Interviewer: What chemical problem does this site pose?

Designer: The target, a bacterial VOC domain-containing protein, mixes charged side chains, hydrophobic patches and exposed backbone. A binder has to cover the greasy parts while finding partners for the polar groups it takes away from water.

Interviewer: The target sequence is: MKINFKRIDHIQICIPENKEDEAKRFYIDTLGLREIPKPDYLKVNGGFWLEIADIQLHIGVEKDVAVSKRHPAFEIDQLLAVKEYLISKRISIKEDKPIPGFERFSLYDPFGNRIELLERMTK

The starting antibody Fv is: VH: QVQLQQWGAGLLKPSETLSLTCAVYGGSLDSNYWSWIRQPPGKGLEWIGEINHSGSTNYNPSLKSRVTMSVDTSKNQFSLKVSSVTAADTAVYFCARSAEFSRIMDVWGKGTTVTVSS VL: QSVLTQPPSASGTPGQRVSISCSGSSSKIEGAVVWWYQQLPGTAPKLLIFNDYLRPSGVPDRFSGSKSGTSASLAISGLRSEDEADYYCAAYLYTTKSVVFGTGTKVTVL

The two are predicted to dock like this:
């Protein structure tokens, strides 16, 4: 049997317990993402849900957030302007090795989650 | 642009409580963490802890049991207390503005010398 | 407690290039950004470099930062007498929610 993958429905990023307010200041107020409703029966788990492009970003809660090289990557427009904006906010930025056809960099949220941003360089 | 002014008692006896205050000019307490750092004579920098405008704190684990920080938003000030001081707490104490998410300290007070008699 | 290790001293003559290393465990350095402070004698520290290599407004371009694996480095090119100061690296440790400073390096201009 072959699994017919249709699309990515959502991605989850985890934060420590009792840090939802700081995460909202980062993901909503600074990154500009929009909060979307979470089903009532899941609200007991903490966290919150966001819209990102045509999928969802779920901010989940876990006791110990691991720092690792694991990360999502999101394609955006105006990468250099976004980078300058994030630098002006003193957000932690990491230069990434280039991928042919793309420009990219990573940023870190307040909890050590790495997020890659990239822009396709097309002609 | 943002400037920090700090003050407090400079001479203490062992077992007393160190108390320092830092006032923020040219900006509000919002959207930043506010930090205390100390430097013993001839030694390096040691981060003490941080507080935001809502009173949320993070402390250096080695000092946590003796450190209390507070914020007074009406006066645009934040404060440090270190209990049960010893000669080892003799240092210059700095306040600083920390970036909200990265904690990079980009504005510093001029320092307050605190001496604990032996 | 976690430590970022720097050489205790470095020296050069005017015009030379001086480099200062900052090293710690791979998880503390490799997974984090490093920033640098200059502390002139009798003064408060001043932010010199952030995000491994970026200079705040007003910091001359003869100051540069880099990071490779488990080590970060600050370089001063075109050394001047006013660069005689103590230099500290720093990083934020996500697991303990704390800032750690390097052990410090005294730069002497001969």
């Amino acid at each position: 049997m072959k699994i017919n993958f249709k699309r990515i429905d959502h991605i989850q990023i985890c934060i420590p317990e009792n840090k939802e307010d700081e995460a909202k200041r980062f993901y909503i107020d600074t990154l500009g993402l929009r909060e979307i409703p979470k089903p009532d029966y899941l609200k007991v788990n903490g966290g919150f849900w966001l819209e990102i492009a045509d999928i969802q970003l779920h901010i989940g809660v876990e006791k110990d957030v691991a720092v690792s090289k694991r990360h999502p990557a999101f394609e955006i427009d105006q990468l250099l302007a976004v980078k300058e904006y994030l630098i002006s906010k003193r957000i932690s930025i990491k230069e990434d090795k280039p991928i042919p056809g793309f420009e990219r960099f990573s940023l870190y949220d307040p909890f050590g989650n790495r997020i890659e941003l990239l822009e396709r360089m097309t002609k | 642009q943002v400037q920090l002014q700090q003050w407090g008692a400079g001479l203490l006896k062992p077992s007393e409580t160190l108390s320092l205050t830092c006032a923020v000019y040219g900006g509000s307490l919002d959207s930043n963490y506010w930090s205390w750092i100390r430097q013993p004579p001839g030694k390096g920098l040691e981060w003490i802890g941080e507080i935001n405008h809502s009173g949320s704190t993070n402390y250096n684990p080695s000092l946590k049991s003796r450190v209390t920080m507070s914020v007074d938003t009406s006066k645009n000030q934040f404060s440090l207390k270190v209990s049960s001081v010893t000669a080892a707490d003799t240092a210059v104490y700095f306040c600083a503005r920390s970036a909200e998410f990265s904690r990079i300290m980009d504005v510093w007070g001029k320092g307050t010398t605190v001496t604990v008699s032996s | 407690q976690s430590v970022l290790t720097q050489p205790p001293s470095a020296s050069g003559t005017p015009g030379q290039r001086v480099s200062i290393s900052c090293s710690g465990s791979s998880s503390k350095i490799e997974g984090a950004v490093v920033w640098w402070y200059q502390q002139l004698p009798g003064t408060a520290p001043k932010l010199l470099i952030f995000n491994d290599y970026l200079r705040p407004s007003g910091v001359p371009d003869r100051f540069s930062g880099s990071k490779s694996g488990t080590s970060a480095s600050l370089a001063i090119s075109g050394l001047r007498s006013e660069d005689e100061a103590d230099y500290y690296c720093a990083a934020y440790l996500y697991t303990t929610k704390s800032v750690v400073f390097g052990t410090g390096t005294k730069v002497t201009v001969l």

Numbering is sequential along each chain. How do the two meet?

Designer: All structures and outcomes here are computed rather than measured, with each effect drawn from a comparison of predicted interfaces. The third heavy-chain binding loop lies against target Arg25, Phe26 and Arg90, while the light chain covers the region around target Ser92 and Phe111. This design is our first baseline, meaning the best design so far.

Interviewer: True or false: heavy-chain Phe101Pro with Ser102Thr strengthens binding.

Designer: False; predicted binding gets far weaker, and the baseline stays. Heavy-chain Phe101 nestles among target Arg25, Phe26, Thr30, Ile91 and Pro110, while its neighbour Ser102 hydrogen-bonds to the backbone of target Arg90. The variant cannot be placed reliably. Proline removes the aromatic ring and constrains the loop, a plausible cause, though threonine may contribute.

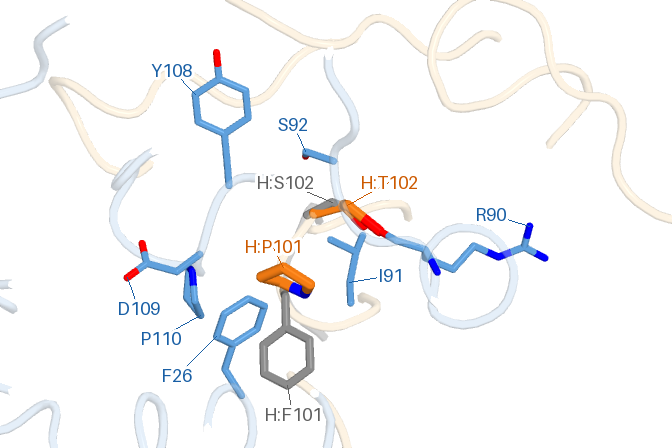
Heavy-chain Phe101Pro and Ser102Thr, old side chains gray and new ones orange, with target residues including Phe26, Arg90 and Pro110 in blue. These views use one predicted model apiece and draw its polar contacts as dashes; the discussion ignores those that don't recur across predictions.

Interviewer: True or false: heavy-chain Asp30Ser with Gly55Ala makes a weaker binder.

Designer: False; modelled binding barely shifts, and neither change is kept. Neither position holds a steady contact with the target before or after, which probably explains the indifference.

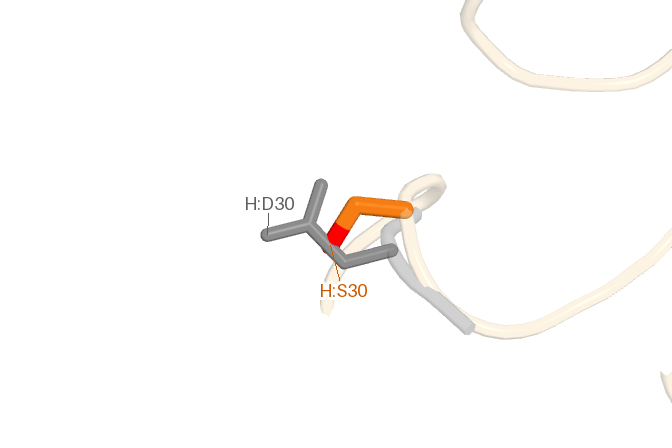
Heavy-chain Asp30Ser, with no target residue near enough to draw.

Interviewer: Suppose light-chain Phe50Leu and Tyr94Met were present. Would this be a poorer binder?

Designer: Yes, a far poorer one in the prediction, so both are dropped. Light-chain Phe50 rests against target Ile87 and Arg90, and light-chain Tyr94 covers target Val67, Pro110, Phe111 and Gly112. The variant has no trustworthy binding arrangement. Both replacements are hydrophobic, so the loss may lie in the flat shape of the rings.

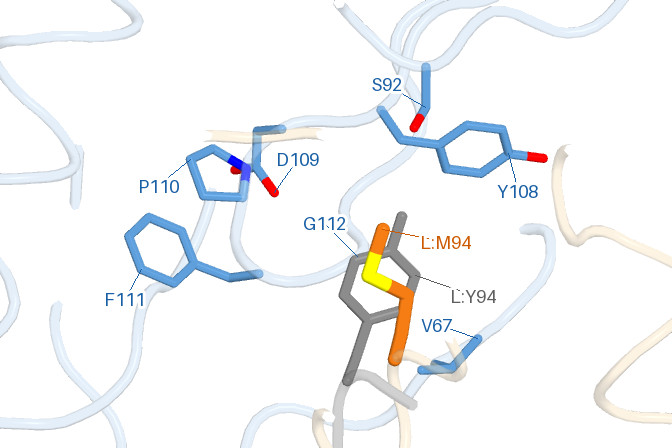
Light-chain Tyr94Met near target Val67, Pro110, Phe111 and Gly112.

Interviewer: Choose one label for light-chain Phe50Leu alone: beneficial, detrimental or neutral.

Designer: Detrimental to predicted binding, and not kept. At this framework position, leucine still reaches target Arg90 but loses Ile87. A new hydrogen bond from light-chain Tyr53 to target Lys83 apparently fails to compensate. The loss is smaller than for the pair, suggesting that Tyr94Met adds harm there.

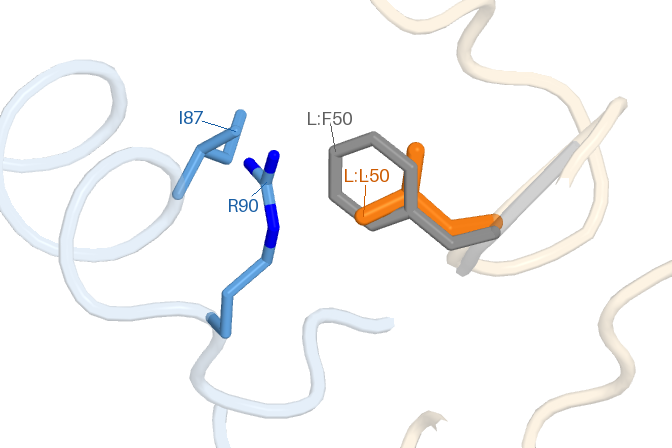
Light-chain Phe50Leu beside target Ile87 and Arg90.

Interviewer: Is heavy-chain Ser31Glu with light-chain Tyr94Val tolerated without loss of affinity?

Designer: No, computed affinity falls, and the baseline stands. The serine's hydrogen bond to target Arg25 gives way to a glutamate that only grazes Arg25 and Lys89. Valine retains target Phe111 and Gly112 but loses Val67 and Pro110, presumably being too short to span the patch. Either change could be responsible.

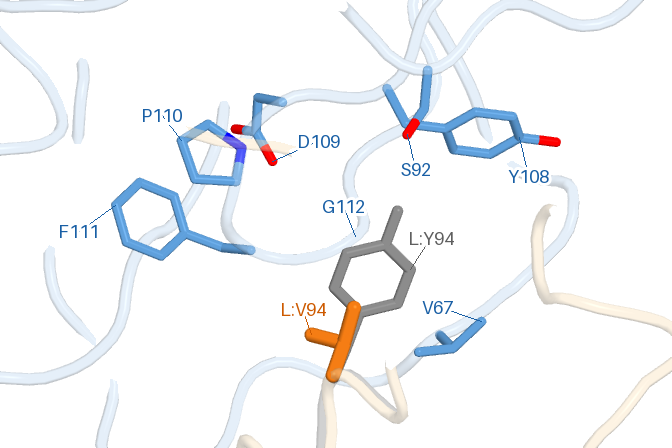
Light-chain Tyr94Val near target Val67, Pro110, Phe111 and Gly112.

Interviewer: What verdict would you give heavy-chain Phe101Pro with Ser102Phe?

Designer: Unfavourable; expected binding drops sharply, and both are discarded. The original ring's packing and the serine's bond to target Arg90 give way to a complex too uncertain to interpret. A phenylalanine one position along does not appear to substitute for the one removed.

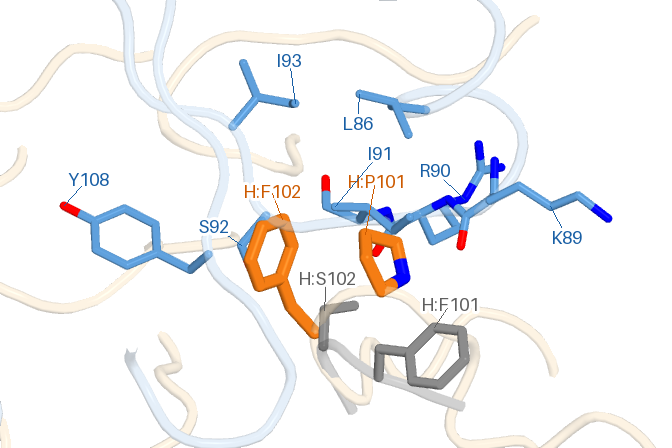
Heavy-chain Phe101Pro and Ser102Phe, overlaid on the earlier design's pose, near target Arg90, Ile91 and Ser92.

Interviewer: True or false: heavy-chain Ser102Glu with light-chain Asn51Ile strengthens binding.

Designer: False; predicted binding gets much weaker, so neither is retained. Light-chain Asn51, in the second binding loop, hydrogen-bonds to the backbone of target Ile91 and Ile93, as the serine does at target Arg90. No dependable pose emerges for the variant. Isoleucine's side chain cannot make such bonds and glutamate may be too long, but their effects cannot be separated.

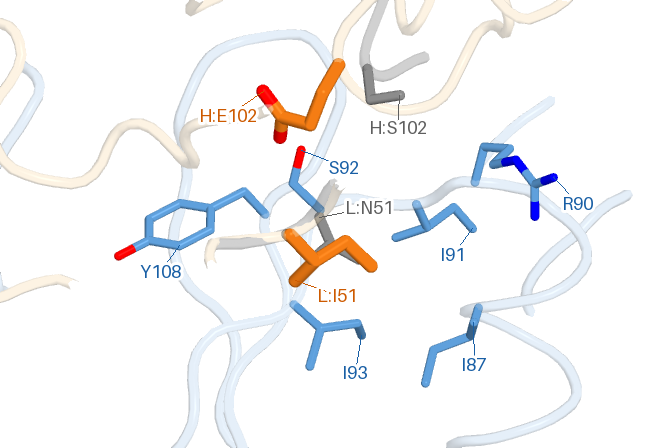
Light-chain Asn51Ile and heavy-chain Ser102Glu, overlaid on the earlier design's pose, near target Arg90, Ile91 and Ile93.

Interviewer: True or false: heavy-chain Ala99Tyr with Phe101Glu makes a weaker binder.

Designer: True, it is modelled as far weaker, and the baseline holds. Tyrosine adds target Lys89 to alanine's contact with Arg90. Glutamate gains contacts, including hydrogen bonds to target Ser92, but gives up Arg25 and Thr30. Elsewhere, heavy-chain Tyr33 bonds to target Glu22, heavy-chain Glu100 crowds that same negative residue, and heavy-chain Asp106 loses its salt bridge to target Arg90. Placing a charge in a greasy patch may cost more than the new bonds repay, though the bulky tyrosine could also be at fault.

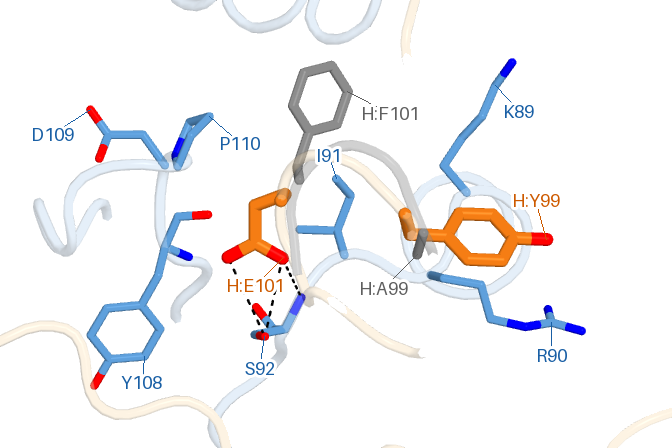
Heavy-chain Phe101Glu and Ala99Tyr near target Lys89, Arg90, Ser92 and Pro110.

Interviewer: Suppose heavy-chain Ser31Thr were present. Would this be a poorer binder?

Designer: No, it is predicted to be about as good, and serine stays. Threonine merely brushes target Arg25 where serine forms a hydrogen bond, and heavy-chain Phe101 loses touch with target Ile91. Neither contact seems essential.

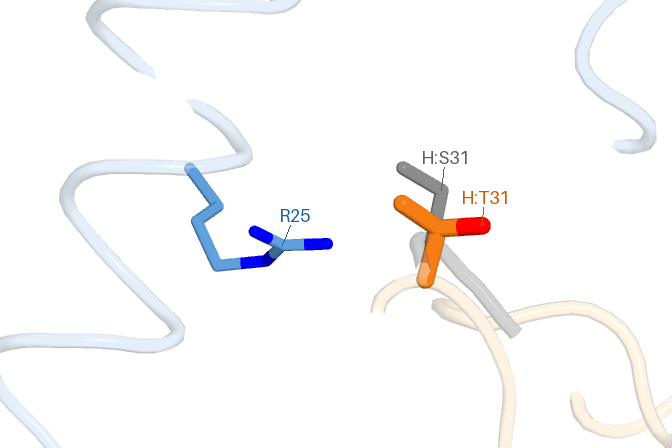
Heavy-chain Ser31Thr beside target Arg25.

Interviewer: Choose one label for light-chain Gly31Asn with Tyr92Arg: beneficial, detrimental or neutral.

Designer: Beneficial in the prediction, and this variant becomes the baseline. Both original residues only skim the target. Now light-chain Asn31 bonds through its own backbone to target Tyr108, light-chain Arg92 hydrogen-bonds to the backbone of target Pro110, and light-chain Val33 settles against target Tyr108. Arginine's long reach and hydrogen-bond donors plausibly suit a backbone carbonyl, but the credit belongs to the pair.

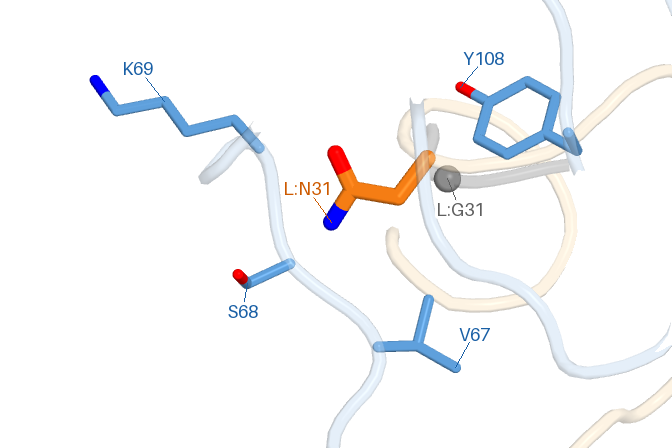
Light-chain Gly31Asn near target Val67, Ser68, Lys69 and Tyr108.

Interviewer: Is light-chain Asn51Val tolerated without loss of affinity?

Designer: No, predicted affinity falls steeply, so asparagine stays. Valine still lies against target Ser92 and Ile93, but the bonds to the backbone of Ile91 and Ile93 vanish. Light-chain Tyr53 gains a bond to target Lys83 without rescuing the variant. This single change suggests that the amide's hydrogen bonds matter, which also fits the variant containing Asn51Ile.

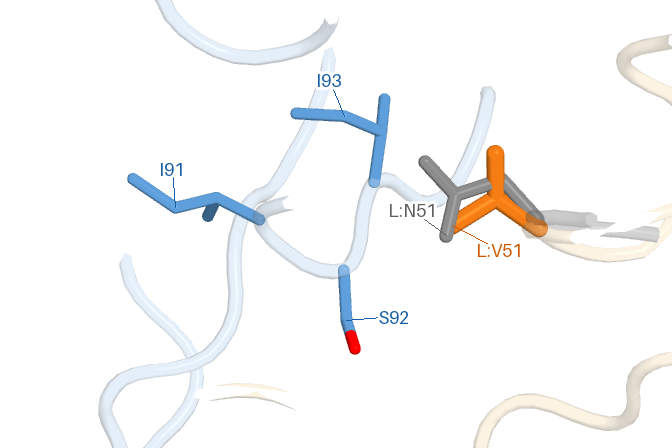
Light-chain Asn51Val beside target Ile91, Ser92 and Ile93.

Interviewer: What verdict would you give light-chain Ala32Thr with Lys97Arg?

Designer: Favourable; computed binding goes up, and both join the baseline. Threonine, like alanine, only grazes target Tyr108. The lysine makes marginal contact with target Lys19, and arginine puts its positive charge close to that same residue, which would ordinarily repel. The contacts do not explain this gain.

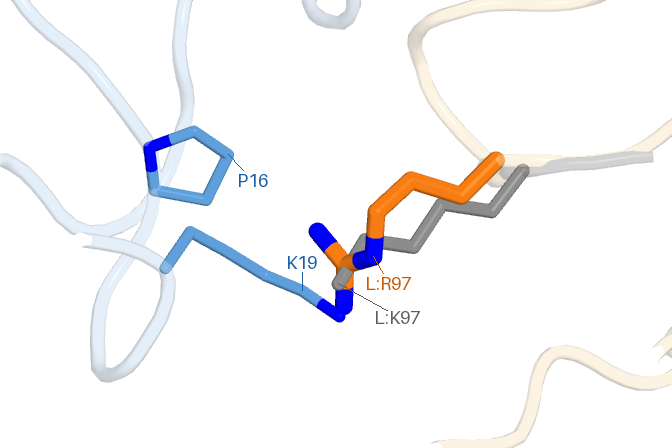
Light-chain Lys97Arg near target Pro16 and Lys19.

Interviewer: True or false: light-chain Lys28Phe strengthens binding.

Designer: True, predicted binding improves, and the change enters the baseline. At this spot in the first light-chain loop, neither residue steadily touches the target. An effect on loop shape is conceivable, but the contacts offer no explanation.

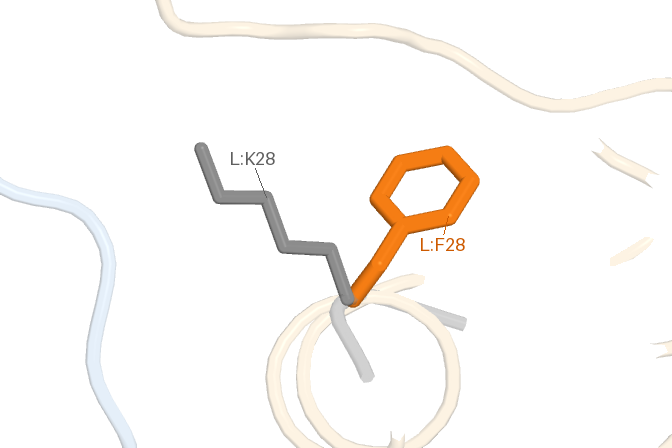
Light-chain Lys28Phe, with no target residue near enough to draw.

Interviewer: True or false: heavy-chain Ser98Ala with light-chain Thr95Gln makes a weaker binder.

Designer: False; modelled binding hardly moves, and neither is adopted. Each sits in its chain's third loop. The heavy-chain position has no lasting target contact either way, and glutamine gives up only threonine's faint touch on target Val67.

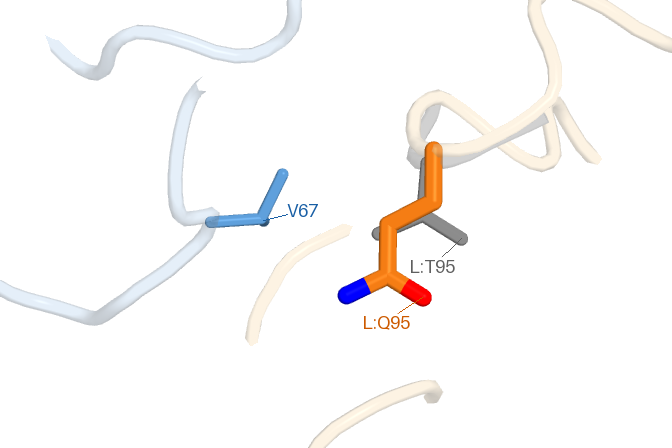
Light-chain Thr95Gln near target Val67.

Interviewer: Which design comes out best overall?

Designer: The one carrying light-chain Lys28Phe, Gly31Asn, Ala32Thr, Tyr92Arg and Lys97Arg, with the heavy chain unchanged. It is predicted to bind far better than the start, with a confidently modelled interface. In that complex, light-chain Asn31 has different partners, resting against target Val67 and Ser68 and bonding to the backbone of Lys69.

Its sequence is: VH: QVQLQQWGAGLLKPSETLSLTCAVYGGSLDSNYWSWIRQPPGKGLEWIGEINHSGSTNYNPSLKSRVTMSVDTSKNQFSLKVSSVTAADTAVYFCARSAEFSRIMDVWGKGTTVTVSS VL: QSVLTQPPSASGTPGQRVSISCSGSSSFIENTVVWWYQQLPGTAPKLLIFNDYLRPSGVPDRFSGSKSGTSASLAISGLRSEDEADYYCAARLYTTRSVVFGTGTKVTVL

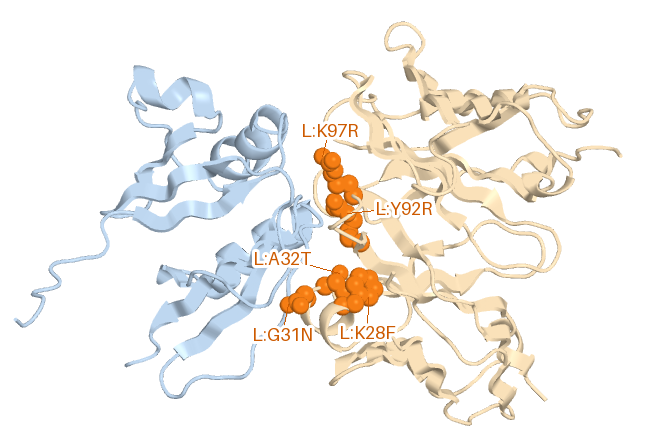
The whole final complex, target pale blue and binder pale orange, with side chains that differ from the start as orange spheres.

Interviewer: What does this target want from a binder?

Designer: The predictions favour aromatic rings on its hydrophobic patches and polar side chains along its exposed backbone. The clearest cases are light-chain Phe50 against target Ile87 and Arg90, and light-chain Asn51 bonding to target Ile91 and Ile93. Paired changes also support rings at heavy-chain Phe101 and light-chain Tyr94, a small hydroxyl at heavy-chain Ser102, and hydrogen bonding from light-chain Asn31 and Arg92. Heavy-chain Glu100 and Arg103 form salt bridges with target Arg25 and Glu22, respectively, though no variant replaces them.

At the edges, the predictions favour light-chain Phe28, and Thr32 together with Arg97, for unclear reasons. They argue against trading backbone hydrogen bonds for hydrophobic contact, replacing the interface rings with aliphatic side chains, or putting proline or a negative charge in place of heavy-chain Phe101.